Biochemist: The target is an NlpC/P60 family protein from Micrococcaceae.

Target sequence: MSPLSNRVSSESGNIWDSAAASEAGTANGRILAFARSQLGAIQDCTVLGEGALRAAGVTGVGDESPESLMAFATPVSDPQPGDFVYYADGGMGFSHNAIYLGNGRAIHSGWNGNQTVEESVDVGSGPVYYRVNG

Starting minibinder: MSRETYIEFGVDKLLALAEERGIEMSREEAYEIAERVTDEVFEEQGPNGVDQYYYYDKLLEALDQ

This is the structural model for those sequences.
């Protein structure tokens, strides 16, 4: 039996439904855990965003664009880890989205290579931050 | 991201590139190219694994013809 039954860091362990999201803290915490779990995954940026919304318990998430992902969130001027990042131009003239990690870093998918990687948040047209209220 | 969303990105990018290079291109011509490039990239990378830098390079190749 593993001692990581999480006596302190997690009350319910491997629960990820609506109740677990409520107990584990903010939508941002669930988004961060999800985004980090995706490092190395081969996917485009909206697949990362769609999964992050679903991990936060958001319903009604379909096949989204960088723009339509932000309709599930609210623009913020004081970014925090777990916020969504929107770029009108990710650097190649296409809109793009990422997940902010804090400290000028973000998780990107399908940007420069189709693997999910950690890179600077300061790419392309520069970040615009959105917060999910899941 | 949907096939149609990638095509829309491709159309807009091709028209911008054409204008920068002084190439005359209708939206209809841009659509035909973007559709072909999108389908080619989807075949090579998969519809869920498209890499924007690669997609951009394919658009540039198409424009250079």
């Amino acid at each position: 039996m593993s001692p990581l039954s999480n006596r302190v860091s997690s009350e319910s362990g491997n629960i990820w439904d609506s109740a677990a999201a409520s107990e584990a803290g903010t939508a941002n915490g669930r988004i961060l855990a999800f985004a980090r779990s995706q490092l190395g995954a081969i996917q485009d940026c909206t697949v990362l965003g769609e999964g992050a919304l679903r991990a936060a318990g958001v319903t009604g998430v379909g096949d989204e664009s960088p723009e339509s992902l932000m309709a599930f969130a609210t623009p913020v001027s004081d970014p925090q880890p777990g916020d969504f990042v929107y770029y009108a131009d990710g650097g190649m003239g296409f809109s793009h989205n990422a997940i902010y990690l804090g400290n000028g870093r973000a998780i990107h998918s399908g940007w420069n290579g189709n693997q999910t990687v950690e890179e600077s948040v300061d790419v392309g047209s520069g970040p615009v931050y959105y917060r999910v209220n899941g | 991201m949907s096939r149609e969303t990638y095509i829309e990105f491709g159309v807009d990018k091709l028209l911008a590139l054409a204008e920068e290079r002084g190439i005359e291109m209708s939206r209809e011509e841009a659509y035909e190219i973007a559709e072909r490039v999108t389908d080619e990239v989807f075949e090579e990378q998969g519809p869920n694994g498209v890499d924007q830098y690669y997609y951009y390079d394919k658009l540039l190749e198409a424009l250079d013809q």

Every structure and binding outcome here is a computational prediction, not a measurement.

What should we expect from swapping the binder's aspartate 51 to glycine and tyrosine 56 to proline?

Structural biologist: Binding is likely much impaired. Loop residue Asp51 rests against target Gly113 and Asn114, and Tyr56, in helix 3, against target Met92. The mutant has no reliable placement, perhaps because glycine loosens the loop while proline disrupts the helix.

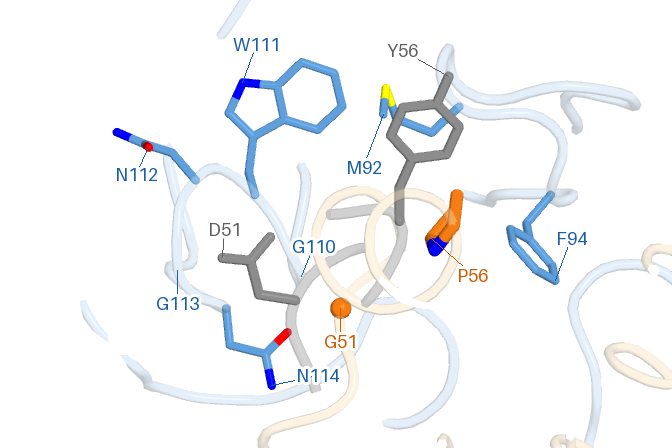
Binder Asp51 to glycine and Tyr56 to proline near target Met92, Gly113 and Asn114, with old side chains gray, new ones orange and target residues blue. Each close-up shows one of several predicted models, with close polar atoms joined by dashes; some don't hold up in repeat predictions, and the text doesn't count them.

Biochemist: After aspartate 51 to glutamate and glutamine 52 to glutamate, how does the binder compare?

Structural biologist: It is predicted to bind far worse. Gln52, in helix 3, originally lies against target Phe94, but no convincing complex emerges now. A charge beside that ring may be costly, as may the longer side chain at 51.

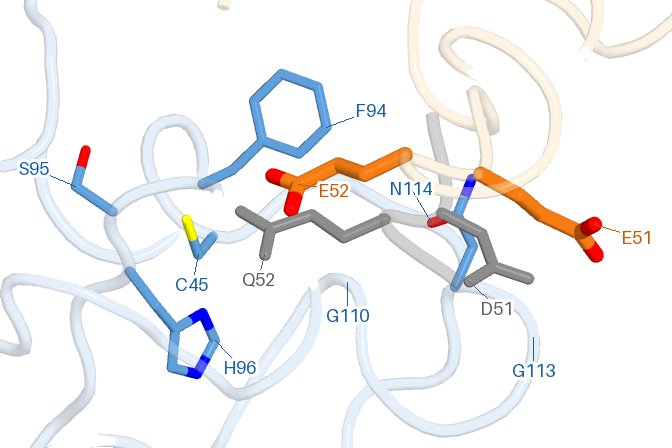
Glutamates at binder positions 51 and 52, with target Phe94, Gly113 and Asn114.

Biochemist: Gain, loss or no change from glycine 49 to alanine and leucine 59 to tyrosine?

Structural biologist: A large predicted loss. The backbone of loop residue Gly49 hydrogen-bonds to target Asn114, while Leu59 in helix 3 only grazes target Phe94. The mutant's position is uncertain, so contacts cannot explain the loss.

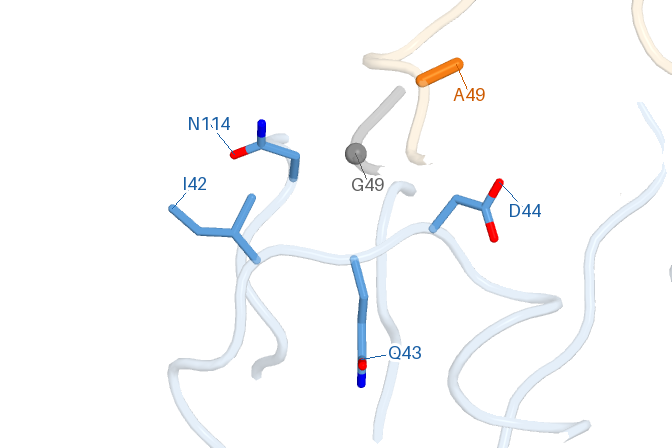
Binder Gly49 to alanine, overlaid on the earlier pose, near target Ile42 and Asn114.

Biochemist: What is expected from glycine 49 to alanine with tyrosine 53 to phenylalanine?

Structural biologist: Likely a large improvement, making this the current lead. Ala49 keeps the backbone bond and adds nonpolar contact with target Ile42. In helix 3, Phe53 retains tyrosine's contacts with target Met92 and Asn112 and adds Trp111, through both packing and a backbone hydrogen bond. Either swap could contribute, and Tyr59 now looks the likelier problem in the previous mutant.

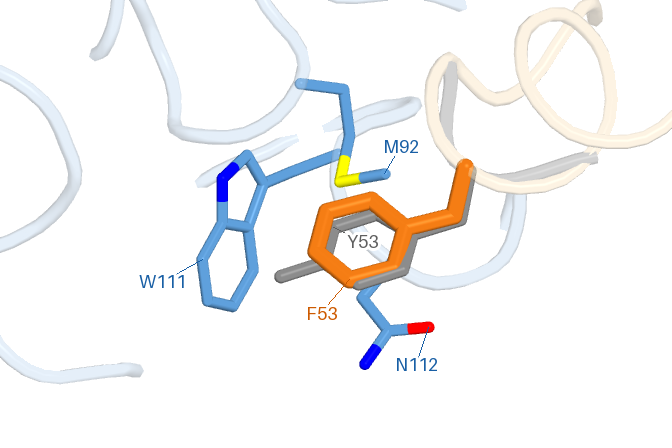
Binder Tyr53 to phenylalanine beside target Met92, Trp111 and Asn112.

Biochemist: How do methionine 1 to glutamine and asparagine 48 to aspartate compare with the current lead?

Structural biologist: Predicted binding is much worse. Unlike the N-terminal methionine, Gln1 neither touches target Pro66 nor makes a backbone bond to target Asp44. Loop residue Asp48 preserves asparagine's contacts with target Asp44 and Val47, but probably brings unwelcome charge to an acidic patch.

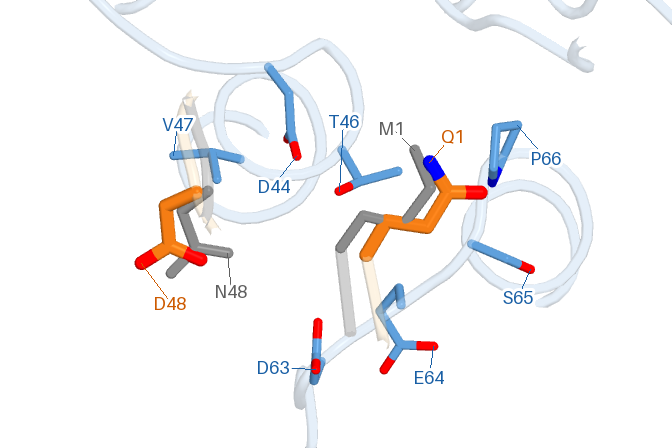
Binder Met1 to glutamine and Asn48 to aspartate, with target Asp44, Val47 and Pro66.

Biochemist: Gain or loss from phenylalanine 9 to glutamine, lysine 13 to tyrosine and tyrosine 55 to phenylalanine?

Structural biologist: A predicted loss. All three original residues touch target Phe94, 9 and 13 from helix 1 and 55 from helix 3, and none of the replacements does. Gln9 gains a hydrogen bond to target Ser95, but Tyr13 loses lysine's bond to the target Met92 backbone. Uncovering Phe94 plausibly outweighs the new bond.

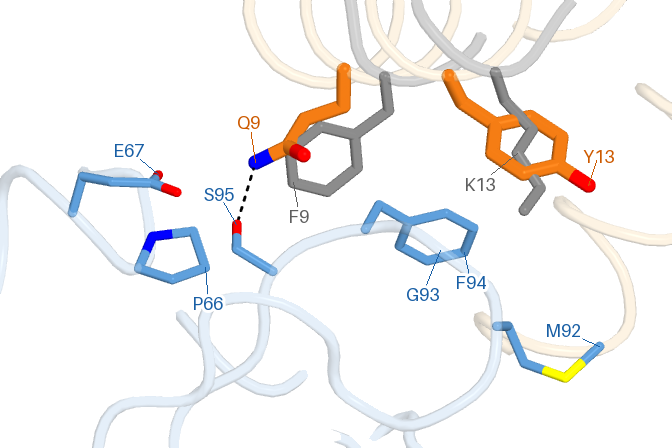
Binder Phe9 to glutamine and Lys13 to tyrosine around target Met92, Phe94 and Ser95.

Biochemist: What is the outlook for alanine 49 to aspartate and aspartate 51 to glutamate?

Structural biologist: Likely much impaired binding, with no dependable pose. Aspartate would put a charge where alanine meets the target's nonpolar Ile42, close to its acidic Asp44. Glu51 may also fit poorly against target Gly113 and Asn114.

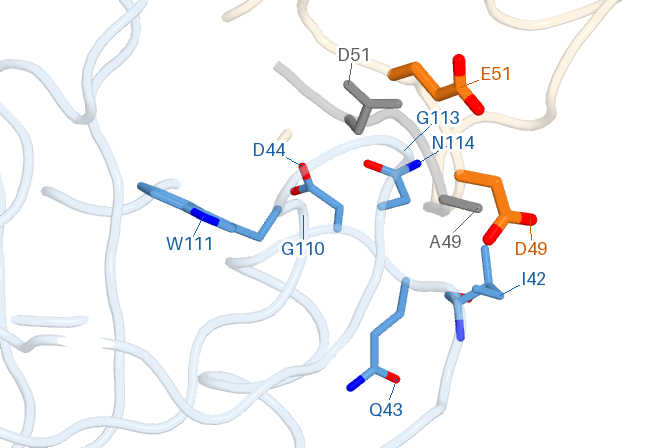
Binder Ala49 to aspartate and Asp51 to glutamate near target Ile42, Asp44 and Asn114.

Biochemist: Following phenylalanine 9 to arginine and alanine 49 to lysine, how does the binder fare?

Structural biologist: It is predicted to bind better, and becomes the current lead. Arg9 gives up target Pro66 but still lies against Phe94 and hydrogen-bonds to the side chain and backbone of Ser95. Its long stem and polar tip seem suited to that mixed surface. Lys49 keeps alanine's contacts, though its contribution cannot be separated.

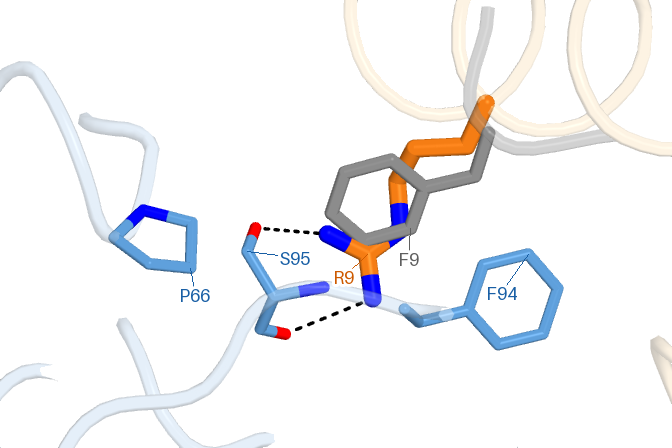
Binder Phe9 to arginine, with target Pro66, Phe94 and Ser95.

Biochemist: Gain or loss from methionine 1 to proline and tyrosine 56 to arginine?

Structural biologist: A large predicted loss, with no credible docking. In the current lead, Met1's backbone bonds to target Thr46 and Asp63, and Tyr56 covers target Met92 and Phe94. Proline's ring may spoil the terminal bonds, but either swap could be responsible.

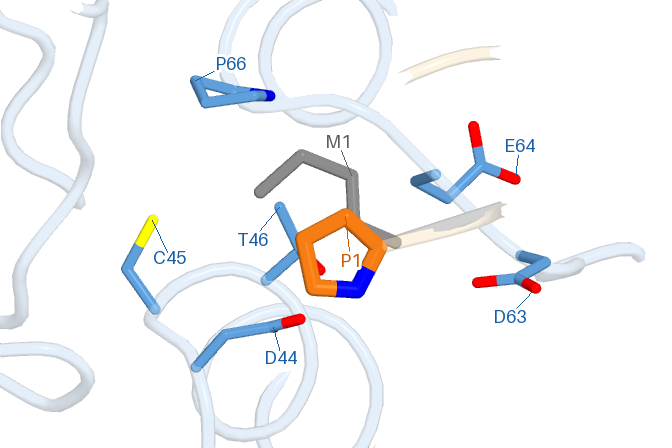
Binder Met1 to proline, overlaid on the earlier pose, near target Thr46 and Asp63.

Biochemist: What do you expect from methionine 1 to proline, arginine 9 to phenylalanine and asparagine 48 to aspartate?

Structural biologist: Likely much weaker binding. Pro1 touches target Thr46 but loses the terminal hydrogen bonds. Phe9 keeps target Phe94 but cannot bond to Ser95. Asp48 sits near target Asp44 and Asp63, where like charges should repel.

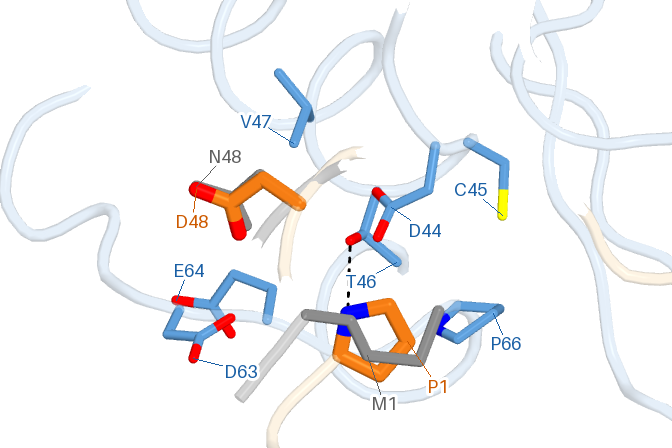
Binder Met1 to proline and Asn48 to aspartate, with target Asp44, Thr46 and Asp63.

Biochemist: How does methionine 1 to proline with lysine 49 to alanine compare?

Structural biologist: It is predicted to bind far worse. Ala49 preserves lysine's contacts with target Ile42 and Asn114, whereas Pro1 again lacks the bonds to target Thr46 and Asp63. That points toward the proline.

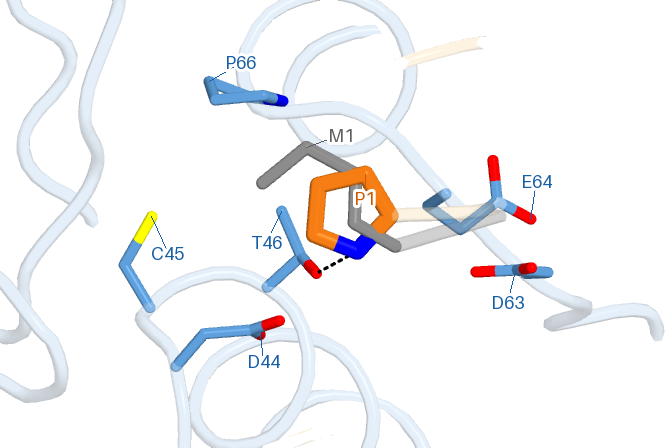
Binder Met1 to proline beside target Thr46, Asp63 and Pro66.

Biochemist: Gain or loss from tyrosine 6 to arginine, aspartate 51 to asparagine and tyrosine 55 to lysine?

Structural biologist: A large predicted loss. Tyr6 in helix 1 hydrogen-bonds to target Asp44, and Tyr55 leans on target Phe94. Removing both rings may undermine those contacts, but without a trustworthy pose the cause stays open.

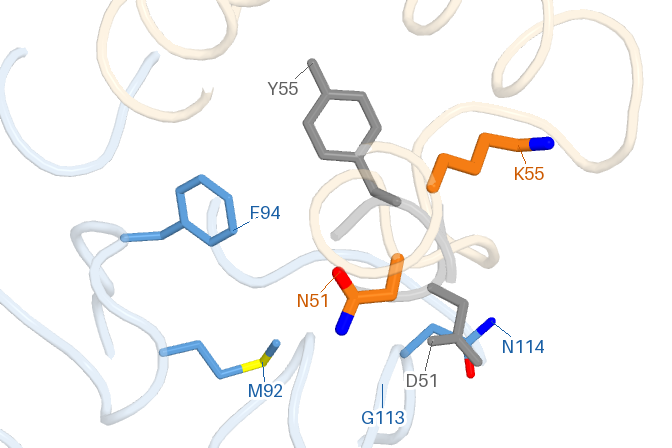
Binder Asp51 to asparagine and Tyr55 to lysine, overlaid on the earlier pose, near target Phe94 and Asn114.

Biochemist: What is expected from lysine 49 to glutamine, aspartate 51 to asparagine and phenylalanine 53 to glutamate?

Structural biologist: Likely comparable binding, so the current lead stays. Gln49 and Asn51 keep their predecessors' contacts. Glu53 loses target Asn112 but still meets Met92 and Gly113. Apparently neither the charge at 51 nor the ring at 53 is essential in this combination.

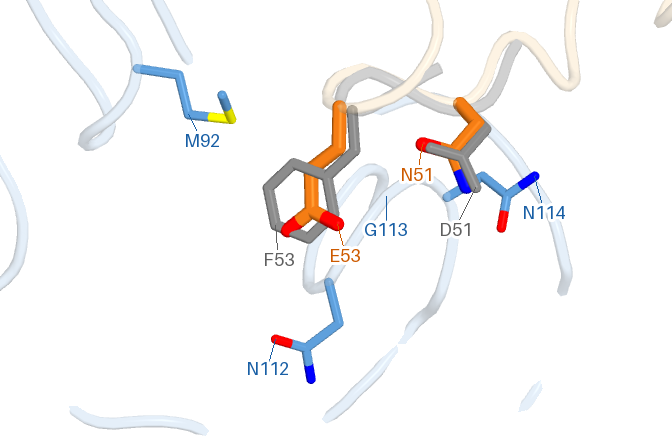
Binder Phe53 to glutamate and Asp51 to asparagine, with target Met92, Gly113 and Asn114.

Biochemist: After arginine 9 to valine and lysine 49 to arginine, where does the binder stand?

Structural biologist: Its predicted binding is far worse. Arg49 reproduces lysine's contacts, while Val9 touches target Phe94 but has no polar tip for Ser95. The binder's N-terminus also loses its bonds to target Asp63. Those missing bonds may explain the drop.

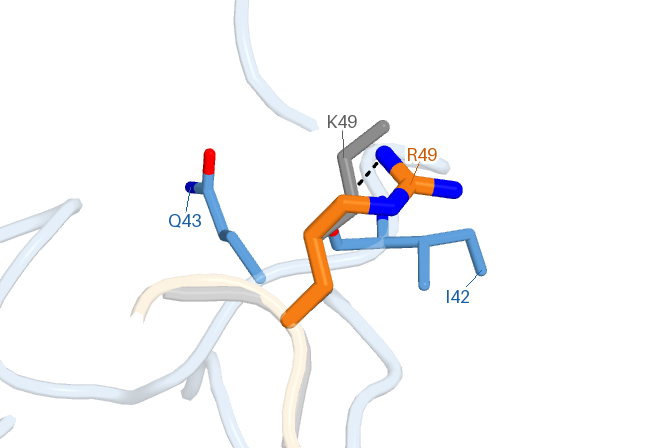
Binder Lys49 to arginine beside target Ile42 and Gln43.

Biochemist: Gain or loss from lysine 49 to tyrosine, aspartate 51 to glutamate and phenylalanine 53 to tryptophan?

Structural biologist: A large predicted loss. Tyr49 holds the old contacts, but Glu51 loses target Asn114. Trp53 leaves target Asn112 and Gly113 and only brushes Met92, suggesting that its larger ring fits poorly.

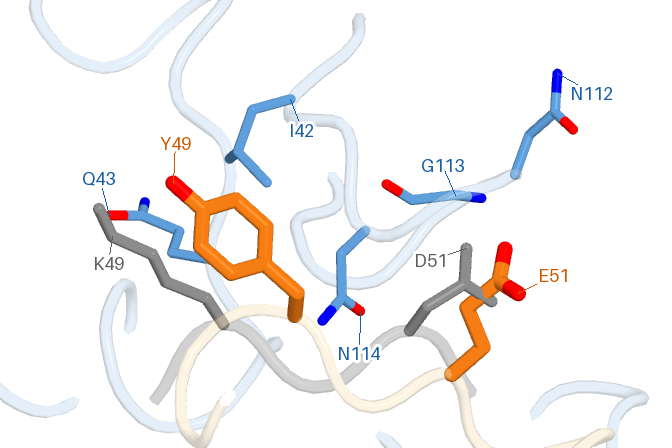
Binder Lys49 to tyrosine and Asp51 to glutamate near target Ile42, Gly113 and Asn114.

Biochemist: What is the outlook for threonine 5 to leucine, arginine 9 to proline and phenylalanine 53 to leucine?

Structural biologist: Likely much impaired binding, with no settled pose. Thr5 in helix 1 only skims target Ser65. Proline would remove Arg9's bonds to target Ser95 and could kink that helix, so I suspect it most, although Leu53 may also matter.

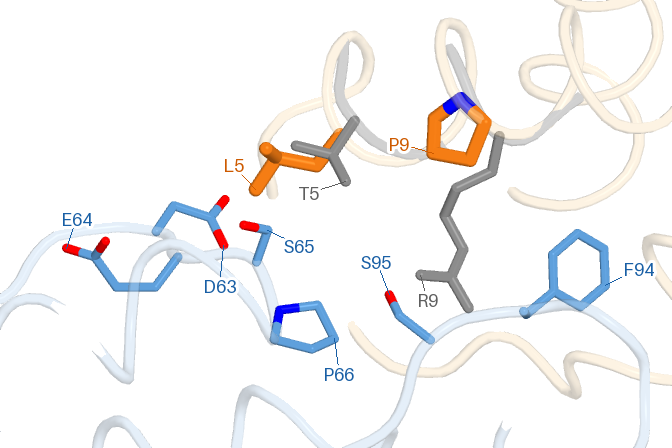
Binder Arg9 to proline and Thr5 to leucine, overlaid on the earlier pose, near target Ser65, Phe94 and Ser95.

Biochemist: How do lysine 13 to leucine, lysine 49 to alanine and tyrosine 56 to arginine compare?

Structural biologist: This mutant is predicted to bind better and becomes the current lead. Leu13 offers target Phe94 a nonpolar partner but drops lysine's bond to the target Met92 backbone. Arg56 now bonds to that backbone, leaving Phe94 while still touching Met92. Ala49 keeps lysine's contacts, and binder Gln52 gains a hydrogen bond to target His96. Positions 13 and 56 may be dividing the work better, though no swap is isolated.

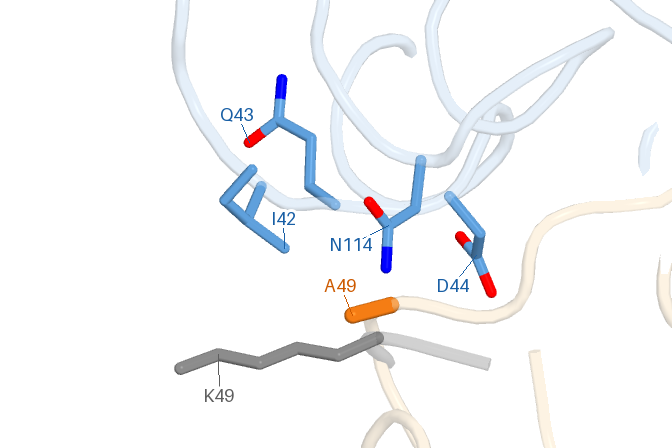
Binder Lys49 to alanine, with target Ile42 and Asn114.

Biochemist: Gain or loss from arginine 9 to phenylalanine and phenylalanine 53 to tyrosine?

Structural biologist: A large predicted loss. Phe9 keeps target Phe94 but forfeits Ser95. Tyr53 loses target Gly91 and Trp111 and picks up Gly113, while binder Gln52 lets go of target His96. The added hydroxyl may shift helix 3, compounding the missing arginine bonds.

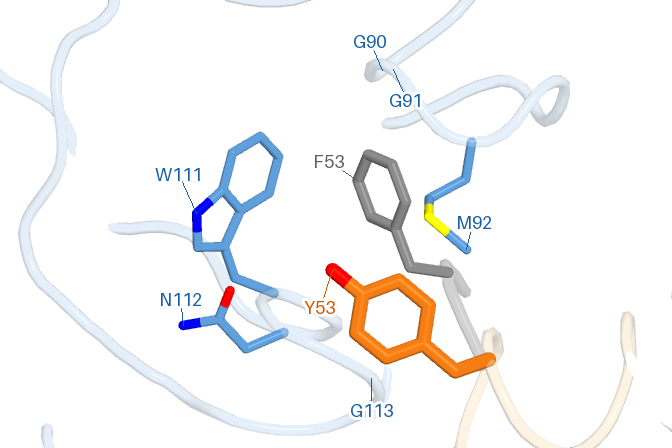
Binder Phe53 to tyrosine among target Gly91, Met92, Trp111 and Gly113.

Biochemist: What do you expect from leucine 13 to lysine and alanine 49 to glycine?

Structural biologist: Likely impaired binding. Lys13 still touches target Phe94, but binder Arg56 loses its bond to the target Met92 backbone. Gly49 retains the bond to target Asn114 yet has no side chain for Ile42. Both changes could contribute.

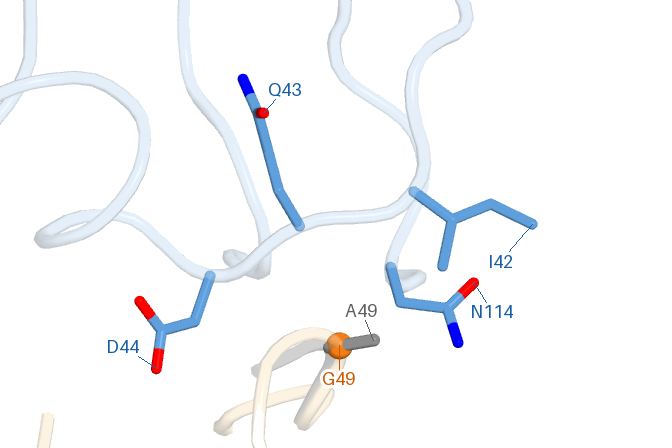
Binder Ala49 to glycine near target Ile42 and Asn114.

Biochemist: Which design is best overall?

Structural biologist: The current lead, which differs from the start by Arg9, Leu13, Ala49, Phe53 and Arg56. It has a confidently modelled interface and is predicted to bind far better than the starting design.

Final sequence: MSRETYIERGVDLLLALAEERGIEMSREEAYEIAERVTDEVFEEQGPNAVDQFYYRDKLLEALDQ

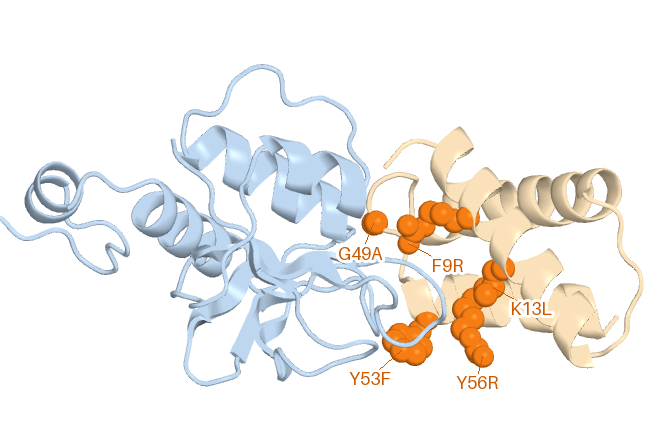
The final complex, with the target pale blue, the binder pale orange and side chains that differ from the start as orange spheres.

Biochemist: What does this target want from a binder?

Structural biologist: The predictions favor surrounding target Phe94 with hydrocarbon, here from binder Arg9, Leu13, Tyr55 and Leu59. They also favor polar tips that reach its neighbors, with Arg9 bonding to target Ser95 and Arg56 to the target Met92 backbone.

Along the target's loop from Gly110 to Asn114, they favor a side chain at binder position 49 that reaches target Ile42, for which alanine suffices, and aspartate or possibly asparagine at 51. Binder Gln52 bonds to target His96 and Gly110, and Phe53 fits against target Met92 and Trp111. At the acidic patch of target Asp44 and Asp63, they favor keeping binder Met1, Ser2, Tyr6 and a neutral Asn48.

They disfavor proline at the N-terminus or within the helices, aspartate at 48 or 49, glutamate at 51, and rings larger than phenylalanine at 53. Because every mutant combines swaps, each of these preferences remains an inference.